Designing an antibody against a gene transfer agent-like protein

How does an antibody hold a surface where greasy and charged side chains lie side by side? That is the problem posed by this site on a gene transfer agent-like protein from Parvularcula, whose helices and loops mix alanine, leucine and proline with aspartate and arginine.

The target sequence is: MTLPAAWSLQVGLRAHLSADLDLATLLGTPSRLYDRVPDDAVFPLLTLGESRISPLDGDVKGMVHDVRINAFSRWGGRKEVRLLTDHLHTALHDRTFPIEGYRVVSSRFVFADLFRRPDGDTYQAVSRYRIVTSVA

We start from this antibody Fv: VH: QVQLVQSGAEVKKPGASVKVSCKASGYTFTDYAMNWVRQAPGQGLEWMGNILRLLGITNYNEKFKNRVTMTRDTSTSTVYMELSSLRSEDTAVYYCARHEYLSLSYWGQGTLVTVSS VL: DIVMTQSPDSLAVSLGERATINCKSSQSLVDPKHGYLYLTWYQQKPGQPPKLLIYWGTFRFSGVPDRFSGSGSGTDFTLTISSLQAEDVAVYYCQNQQLFQATFGGGTKVEIK

Predicted complex (target, then binder):
């Protein structure tokens, strides 16, 4: 069973990130923001990874979303993937954005891991955000 | 409250330059891109360009690319727009506006620039 | 480049009646991944800067009265004022923001009949 707040957040988060002009300098138009890395991917790109959703401590109307966002780059070093991580941070940390039927109460950066992938050519950052929603 | 306060009206001769300032308050300056839009008397709105939030990358409307420069001072939360080689058709009200939601959420009060001989 | 065409150029509506303003884009403004519309509406009263009304096609900005609503699909968009008030006399602009370019419609002047 998919919770309505989880879907609304996914759609709104995608719209919010796709509308960010600073991210667009790297992700292009239309934005290279996907659910998974496409077969003939152009880099750099972002993916919206798996999310974990739980009730806000005793509030059945409030939800906590643990959101994973991946950045992938083939720039030849860590600079571009770090820059993507920095742009994500300024777009999401302590920011709210509109979603259908619900309200983003808070959005907090948790951590990011930056590493070189086994193929030797791709750098990845995995960023984690804790987003709290309530009924609108 | 979000507030954008622009510098005062200017009267210029053809061939001169003008530099308009826009001071932001009530929000974290580097969290939002800033745009410049102008409106000639009795006319519609014309986008001139923007300066982006984190790295200050500028993007200019091709029409103005060779005559416009947008800069900012993050320590004073101020954006500047300079237009050179002024002509009579550059007479307009110039607005700064904060980017949000692929829209312009808050606007300055406008700066009238009059170019006359 | 995207061209934004508004109609009508002017509109006279009786107090309390519905006003309908149209905007057409030369290209689809729908993002296929999230379905939101990259279409914005502004209100501008004489001697004032524009004021944001509707963003992403249908979302009212903070402080905008419920009588204002946006709708549309693909290339055809509508701003509706459900019950015109005296303070709604203004010029209304639609707008699309591409990544590095913004385009405004020509404006629609709304007056009381």
């Amino acid at each position: 069973m998919t919770l309505p707040a989880a879907w609304s957040l996914q759609v709104g988060l995608r719209a919010h990130l796709s509308a960010d002009l600073d991210l667009a300098t790297l992700l292009g138009t239309p934005s290279r923001l996907y659910d998974r890395v496409p077969d003939d991917a152009v880099f750099p790109l972002l993916t919206l990874g798996e999310s974990r959703i739980s009730p806000l401590d005793g509030d059945v109307k409030g939800m906590v979303h643990d959101v994973r966002i991946n950045a992938f780059s083939r720039w030849g070093g860590r600079k571009e993937v770090r820059l993507l991580t920095d742009h994500l941070h300024t777009a999401l940390h302590d920011r709210t954005f509109p979603i259908e039927g619900y309200r983003v109460v808070s959005s907090r950066f948790v951590f990011a891991d930056l590493f070189r992938r086994p193929d030797g050519d791709t750098y990845q950052a995995v960023s984690r955000y804790r987003i709290v929603t309530s009924v609108a | 409250q979000v507030q954008l306060v622009q510098s005062g009206a200017e009267v210029k001769k053809p061939g001169a330059s003008v530099k308009v300032s826009c001071k932001a308050s009530g929000y974290t300056f580097t969290d939002y891109a800033m745009n410049w839009v102008r409106q000639a008397p009795g006319q519609g709105l014309e986008w001139m360009g923007n300066i982006l939030r984190l790295l200050g990358i500028t993007n200019y409307n091709e029409k103005f690319k060779n005559r416009v420069t947008m800069t900012r001072d993050t320590s004073t939360s101020t954006v500047y727009m300079e237009l050179s080689s002024l002509r009579s058709e550059d007479t307009a009200v110039y607005y700064c506006a904060r980017h949000e939601y692929l829209s312009l959420s808050y606007w300055g009060q406008g700066t009238l620039v009059t170019v006359s001989s | 480049d995207i061209v934004m065409t508004q109609s009508p150029d002017s509109l006279a509506v009786s107090l309390g009646e519905r006003a309908t303003i149209n905007c057409k884009s030369s290209q689809s403004l729908v993002d296929p991944k999230h379905g939101y519309l990259y279409l914005t509406w502004y209100q501008q009263k004489p001697g004032q800067p524009p004021k944001l009304l509707i963003y992403w096609g249908t979302f009212r900005f903070s402080g905008v009265p419920d009588r204002f609503s946006g709708s549309g699909s693909g290339t055809d968009f509508t701003l509706t004022i459900s019950s015109l008030q005296a303070e709604d006399v203004a010029v209304y602009y639609c707008q699309n923001q591409q990544l590095f370019q913004a385009t405004f419609g020509g404006g629609t002047k709304v007056e009381i009949k």

All structures and outcomes here are computed predictions, untested by experiment. Numbering runs sequentially along each chain. Antibody residues are marked heavy or light, and the rest belong to the target. Each variant is compared with the reference, the best design so far.

We begin in CDR-H3 with heavy Y101M, where the tyrosine rests against P98. The variant ranks about the same, so the reference stays. Methionine only grazes P98, suggesting that this contact contributes little in the starting pose.

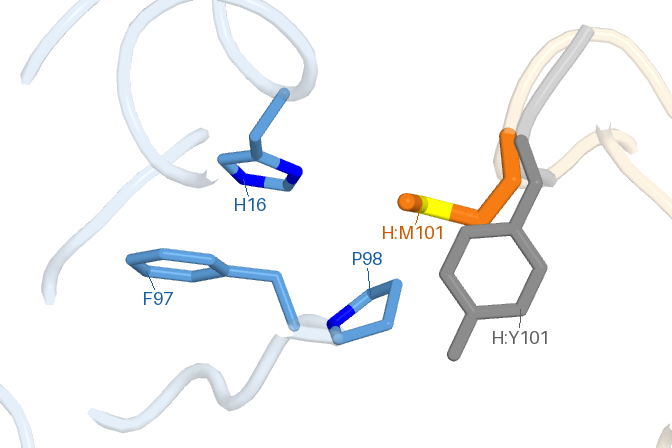
Heavy Y101M near H16, F97 and P98, with the old side chain gray, the new one orange and target residues blue. Only one of the repeated predictions is pictured each time, with dashes for its possible hydrogen bonds; the text goes by what most predictions agree on, which may be fewer bonds.

Heavy L52R replaces a CDR-H2 leucine lying against L21 and D22. Predicted binding is far weaker. The arginine cannot be placed reliably, so there are no contacts to explain why.

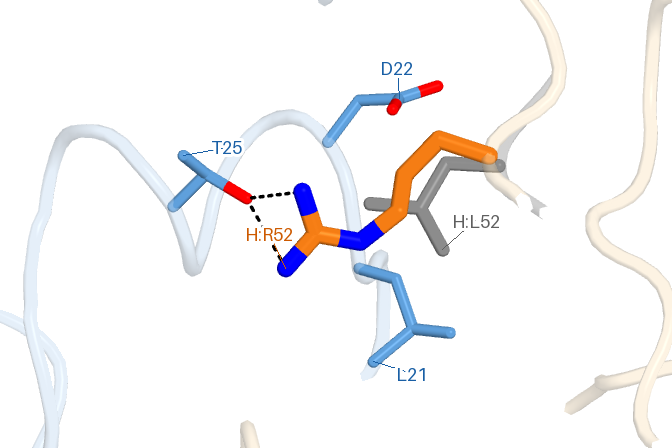
Heavy L52R beside L21, D22 and T25.

In CDR-L1, light Y36N removes a ring that covers V11 and A15. The ranking hardly moves, and tyrosine stays. Asparagine finds no lasting contact, but light H34 gains S18 and light W56 gains A19, which may compensate.

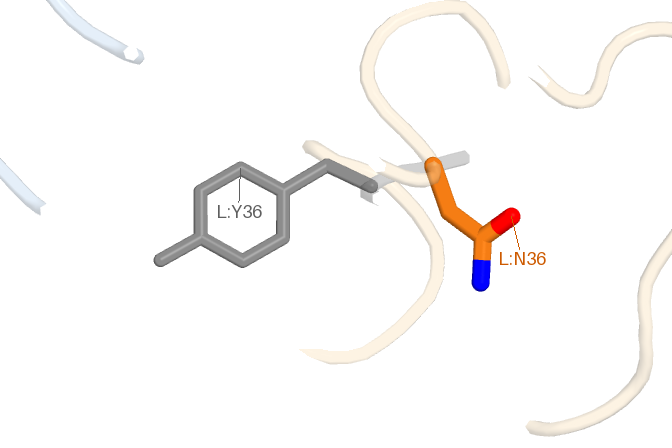
Light Y36N, with the old binder overlaid on the new pose and no target residue near enough to draw.

Heavy L52K returns to the leucine on L21 and D22. The modelled interface deteriorates sharply. Lysine still touches both, but heavy R53 loses its hydrogen bond to the H87 backbone. Despite the nearby aspartate, a long, charged side chain seems to fit poorly against L21.

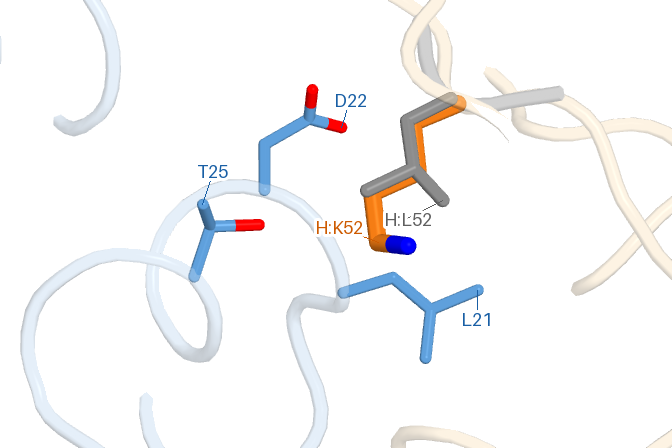
Heavy L52K beside L21, D22 and T25.

Next come light H34D, at a histidine touching R14 and A15, and light F59H, at a CDR-L2 phenylalanine touching P98. Predicted affinity is essentially unchanged, and neither edit is kept. The aspartate merely brushes the helix, while the new histidine hydrogen-bonds to E100. That polar gain may offset lost packing.

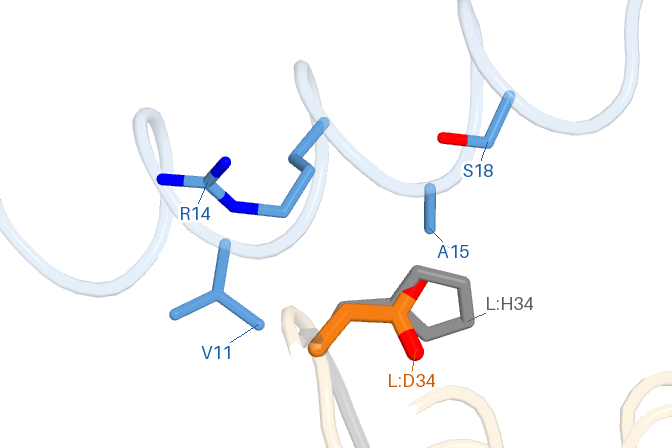
Light H34D near V11, R14, A15 and S18.

Heavy L52T and heavy R53K change two neighbours. The leucine touches L21 and D22, while the arginine forms salt bridges with D20 and D22 and hydrogen bonds with T90 and the H87 backbone. This variant ranks level with the reference, which stands. Threonine keeps the packing and hydrogen-bonds to D22, and lysine keeps both salt bridges but loses the bonds to T90 and H87. A compact residue followed by a positive one appears sufficient.

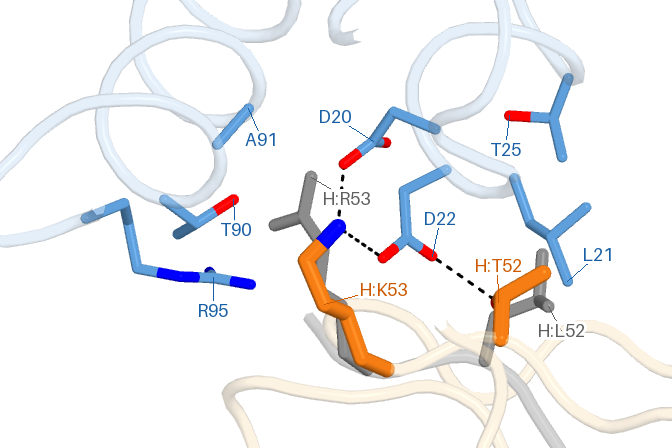
Heavy L52T and heavy R53K among D20, L21, D22 and T90.

Now we pair heavy H99I, at a contact with L21, and light W56E, where tryptophan spans A15, H16 and P98. Predicted affinity decreases steeply. Isoleucine still meets L21, but glutamate scarcely reaches P98, and heavy R53 loses two hydrogen bonds. Trading a broad ring for a charge is a plausible cause, though the edits cannot be separated.

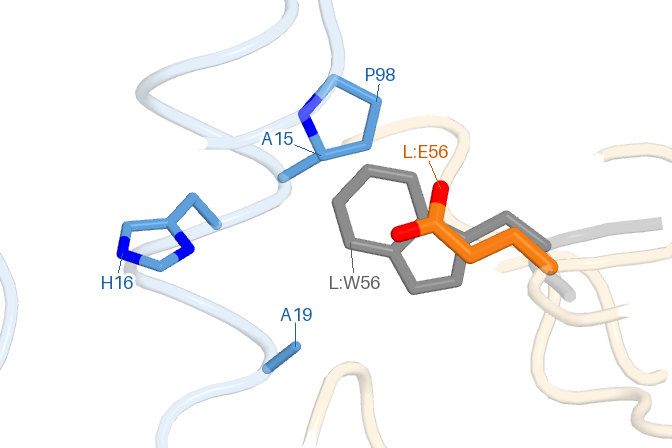
Light W56E near A15, H16, A19 and P98.

Light Y55L alters a framework tyrosine that leans on P98. The modelled interface improves, and this becomes the reference. Leucine itself hardly meets P98, yet light Y36 now hydrogen-bonds to the E100 backbone, light F59 reaches I99 and heavy I57 reaches T25. Removing bulk probably lets the surrounding loops settle closer.

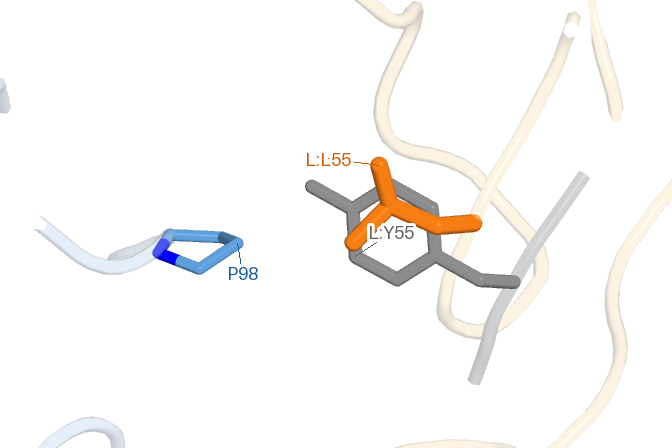
Light Y55L beside P98.

Back in CDR-L1, we make light H34T and light Y36W. The histidine touches R14 and A15, and the tyrosine covers V11, G12 and A15 while bonding to E100. Predicted binding is stronger, so both edits carry forward. Threonine sits against V11 and R14. Tryptophan gives up the hydrogen bond but keeps the helix contacts and adds P98 and I99. Its larger ring may help by bridging helix and loop, although the gain belongs to the pair.

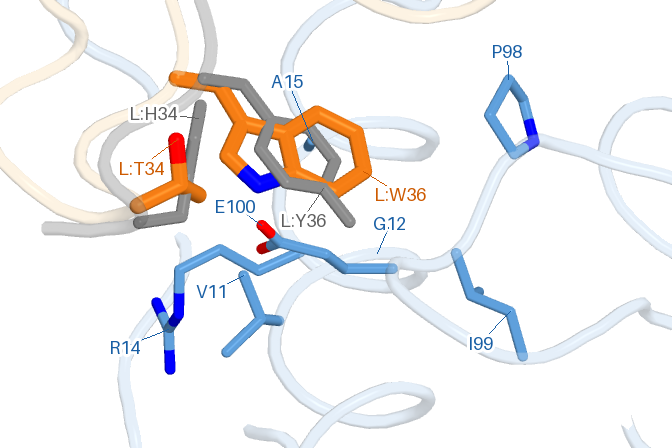
Light Y36W and light H34T among V11, R14, A15, P98 and I99.

Heavy L54Y changes a leucine that touches H87 and bonds to D22 through its own backbone. With it comes heavy L104F, at a position with no stable target contact. The variant ranks better and takes over as the reference. Tyrosine keeps those contacts and adds L83, while phenylalanine still makes none. Wider coverage of the helix could be responsible, as could an indirect effect on the shape of CDR-H3.

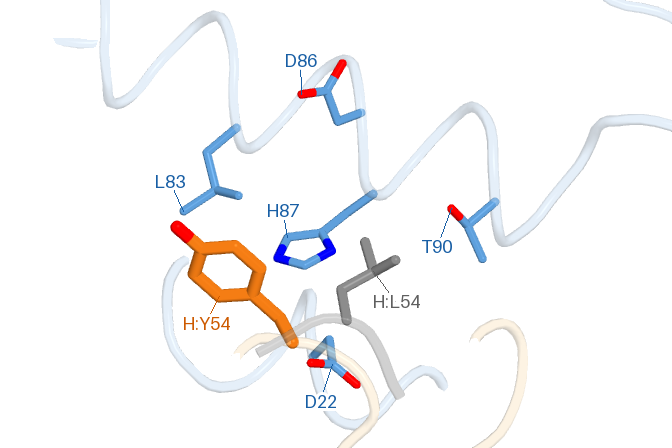
Heavy L54Y near D22, L83 and H87.

Heavy Y54L and light L55Y restore two original residues, replacing the tyrosine on L83 and H87 and the leucine that skims P98. Predicted affinity decreases. Heavy L54 exchanges L83 for D86, and light Y55 regains P98. Meanwhile heavy Y101 loses contacts it has acquired with T96 and F97, perhaps because the restored ring displaces it.

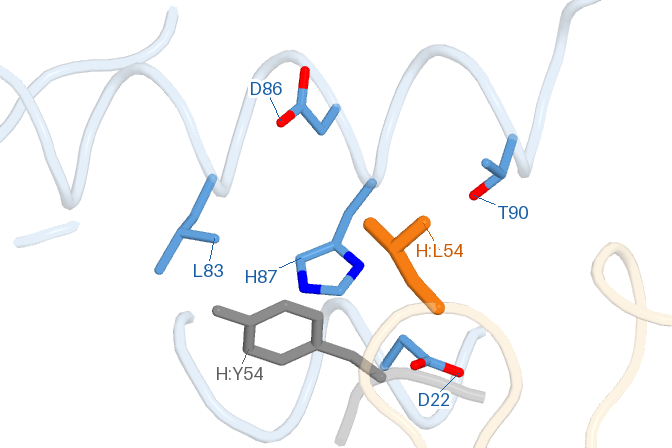
Heavy Y54L near L83, D86 and H87.

Heavy Y54L again removes the ring from L83 and H87, this time alongside heavy H99D, at the histidine on L21. The result ranks far worse. Leucine touches D86 and H87, and aspartate remains against L21. Burying a charge on that nonpolar side chain is probably costly, though neither edit is tested alone.

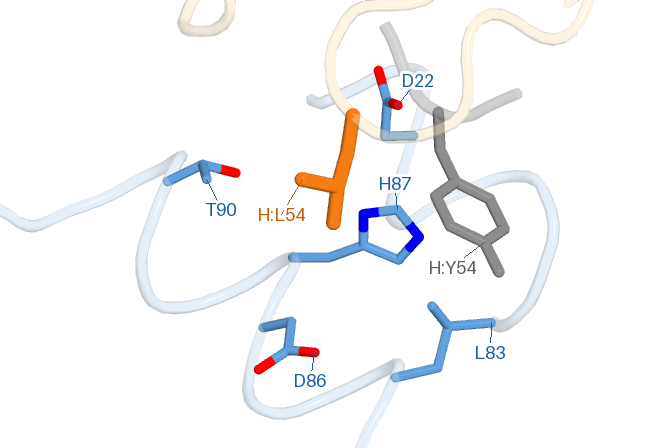
Heavy Y54L with D22, L83, D86, H87 and T90.

Now take light L55Y by itself, replacing the leucine at the edge of P98. Predicted binding is much weaker. Tyrosine settles on the proline, but light W36 loses it, and heavy Y101 again loses T96 and F97. This supports the idea that a ring here crowds out more useful contacts. The penalty is milder when heavy Y54L comes too, so we cannot assume that heavy Y54 helps on its own.

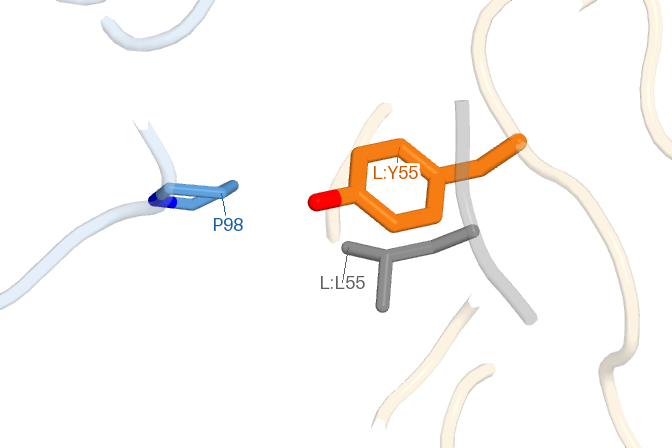
Light L55Y beside P98.

Heavy Y101L replaces the tyrosine that now lies on F97 and P98 and hydrogen-bonds to the T96 backbone. The modelled interface deteriorates. Leucine retains only P98, and light W36 loses its contact there. Methionine's earlier tolerance probably reflects a pose in which this tyrosine has less to do.

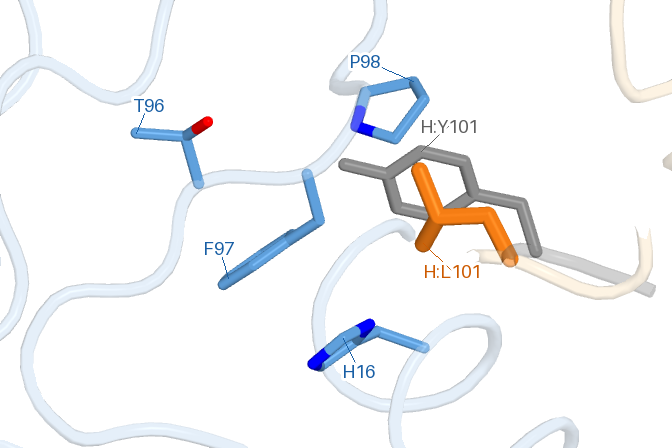
Heavy Y101L near T96, F97 and P98.

Light F59Y adds a hydroxyl to a ring lying along P98, I99 and E100. There is a large decrease in predicted affinity. Tyrosine holds only P98, which light W56 now touches too. Histidine is tolerated here in an earlier pair, so the trouble may be added length more than polarity.

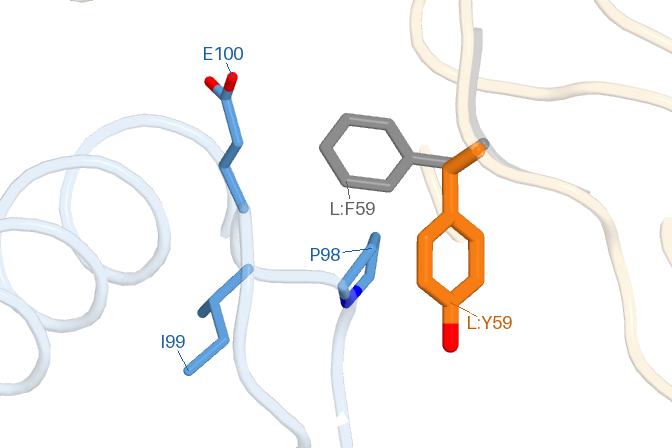
Light F59Y beside P98, I99 and E100.

The best design overall therefore carries heavy L54Y, heavy L104F, light H34T, light Y36W and light Y55L. It ranks far better than the start, with a confidently modelled interface.

Its sequence is: VH: QVQLVQSGAEVKKPGASVKVSCKASGYTFTDYAMNWVRQAPGQGLEWMGNILRYLGITNYNEKFKNRVTMTRDTSTSTVYMELSSLRSEDTAVYYCARHEYLSFSYWGQGTLVTVSS VL: DIVMTQSPDSLAVSLGERATINCKSSQSLVDPKTGWLYLTWYQQKPGQPPKLLILWGTFRFSGVPDRFSGSGSGTDFTLTISSLQAEDVAVYYCQNQQLFQATFGGGTKVEIK

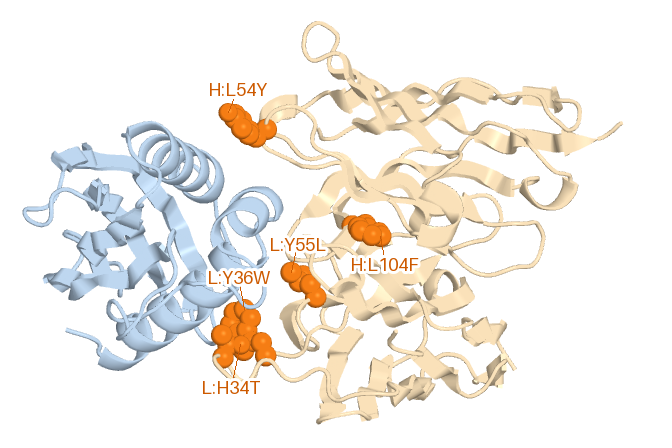
The final complex, with the target pale blue, the antibody pale orange and changed side chains as orange spheres.

So what does this target want? Around D20, L21 and D22, the predictions favor a positive side chain at heavy 53 for the salt bridges, and uncharged residues against L21: a compact one at heavy 52 and histidine at heavy 99. Around P98, they favor tyrosine at heavy 101, phenylalanine at light 59, and leucine at light 55, which seems to leave its neighbours room. Tryptophans at light 36 and light 56 cover the helix around A15, though the evidence for both comes from paired edits, as it does for light T34, heavy Y54 and heavy F104.

The predictions argue against long positive side chains at heavy 52, against tyrosine at light 55 or light 59 and, less certainly, against acids at heavy 99 or light 56.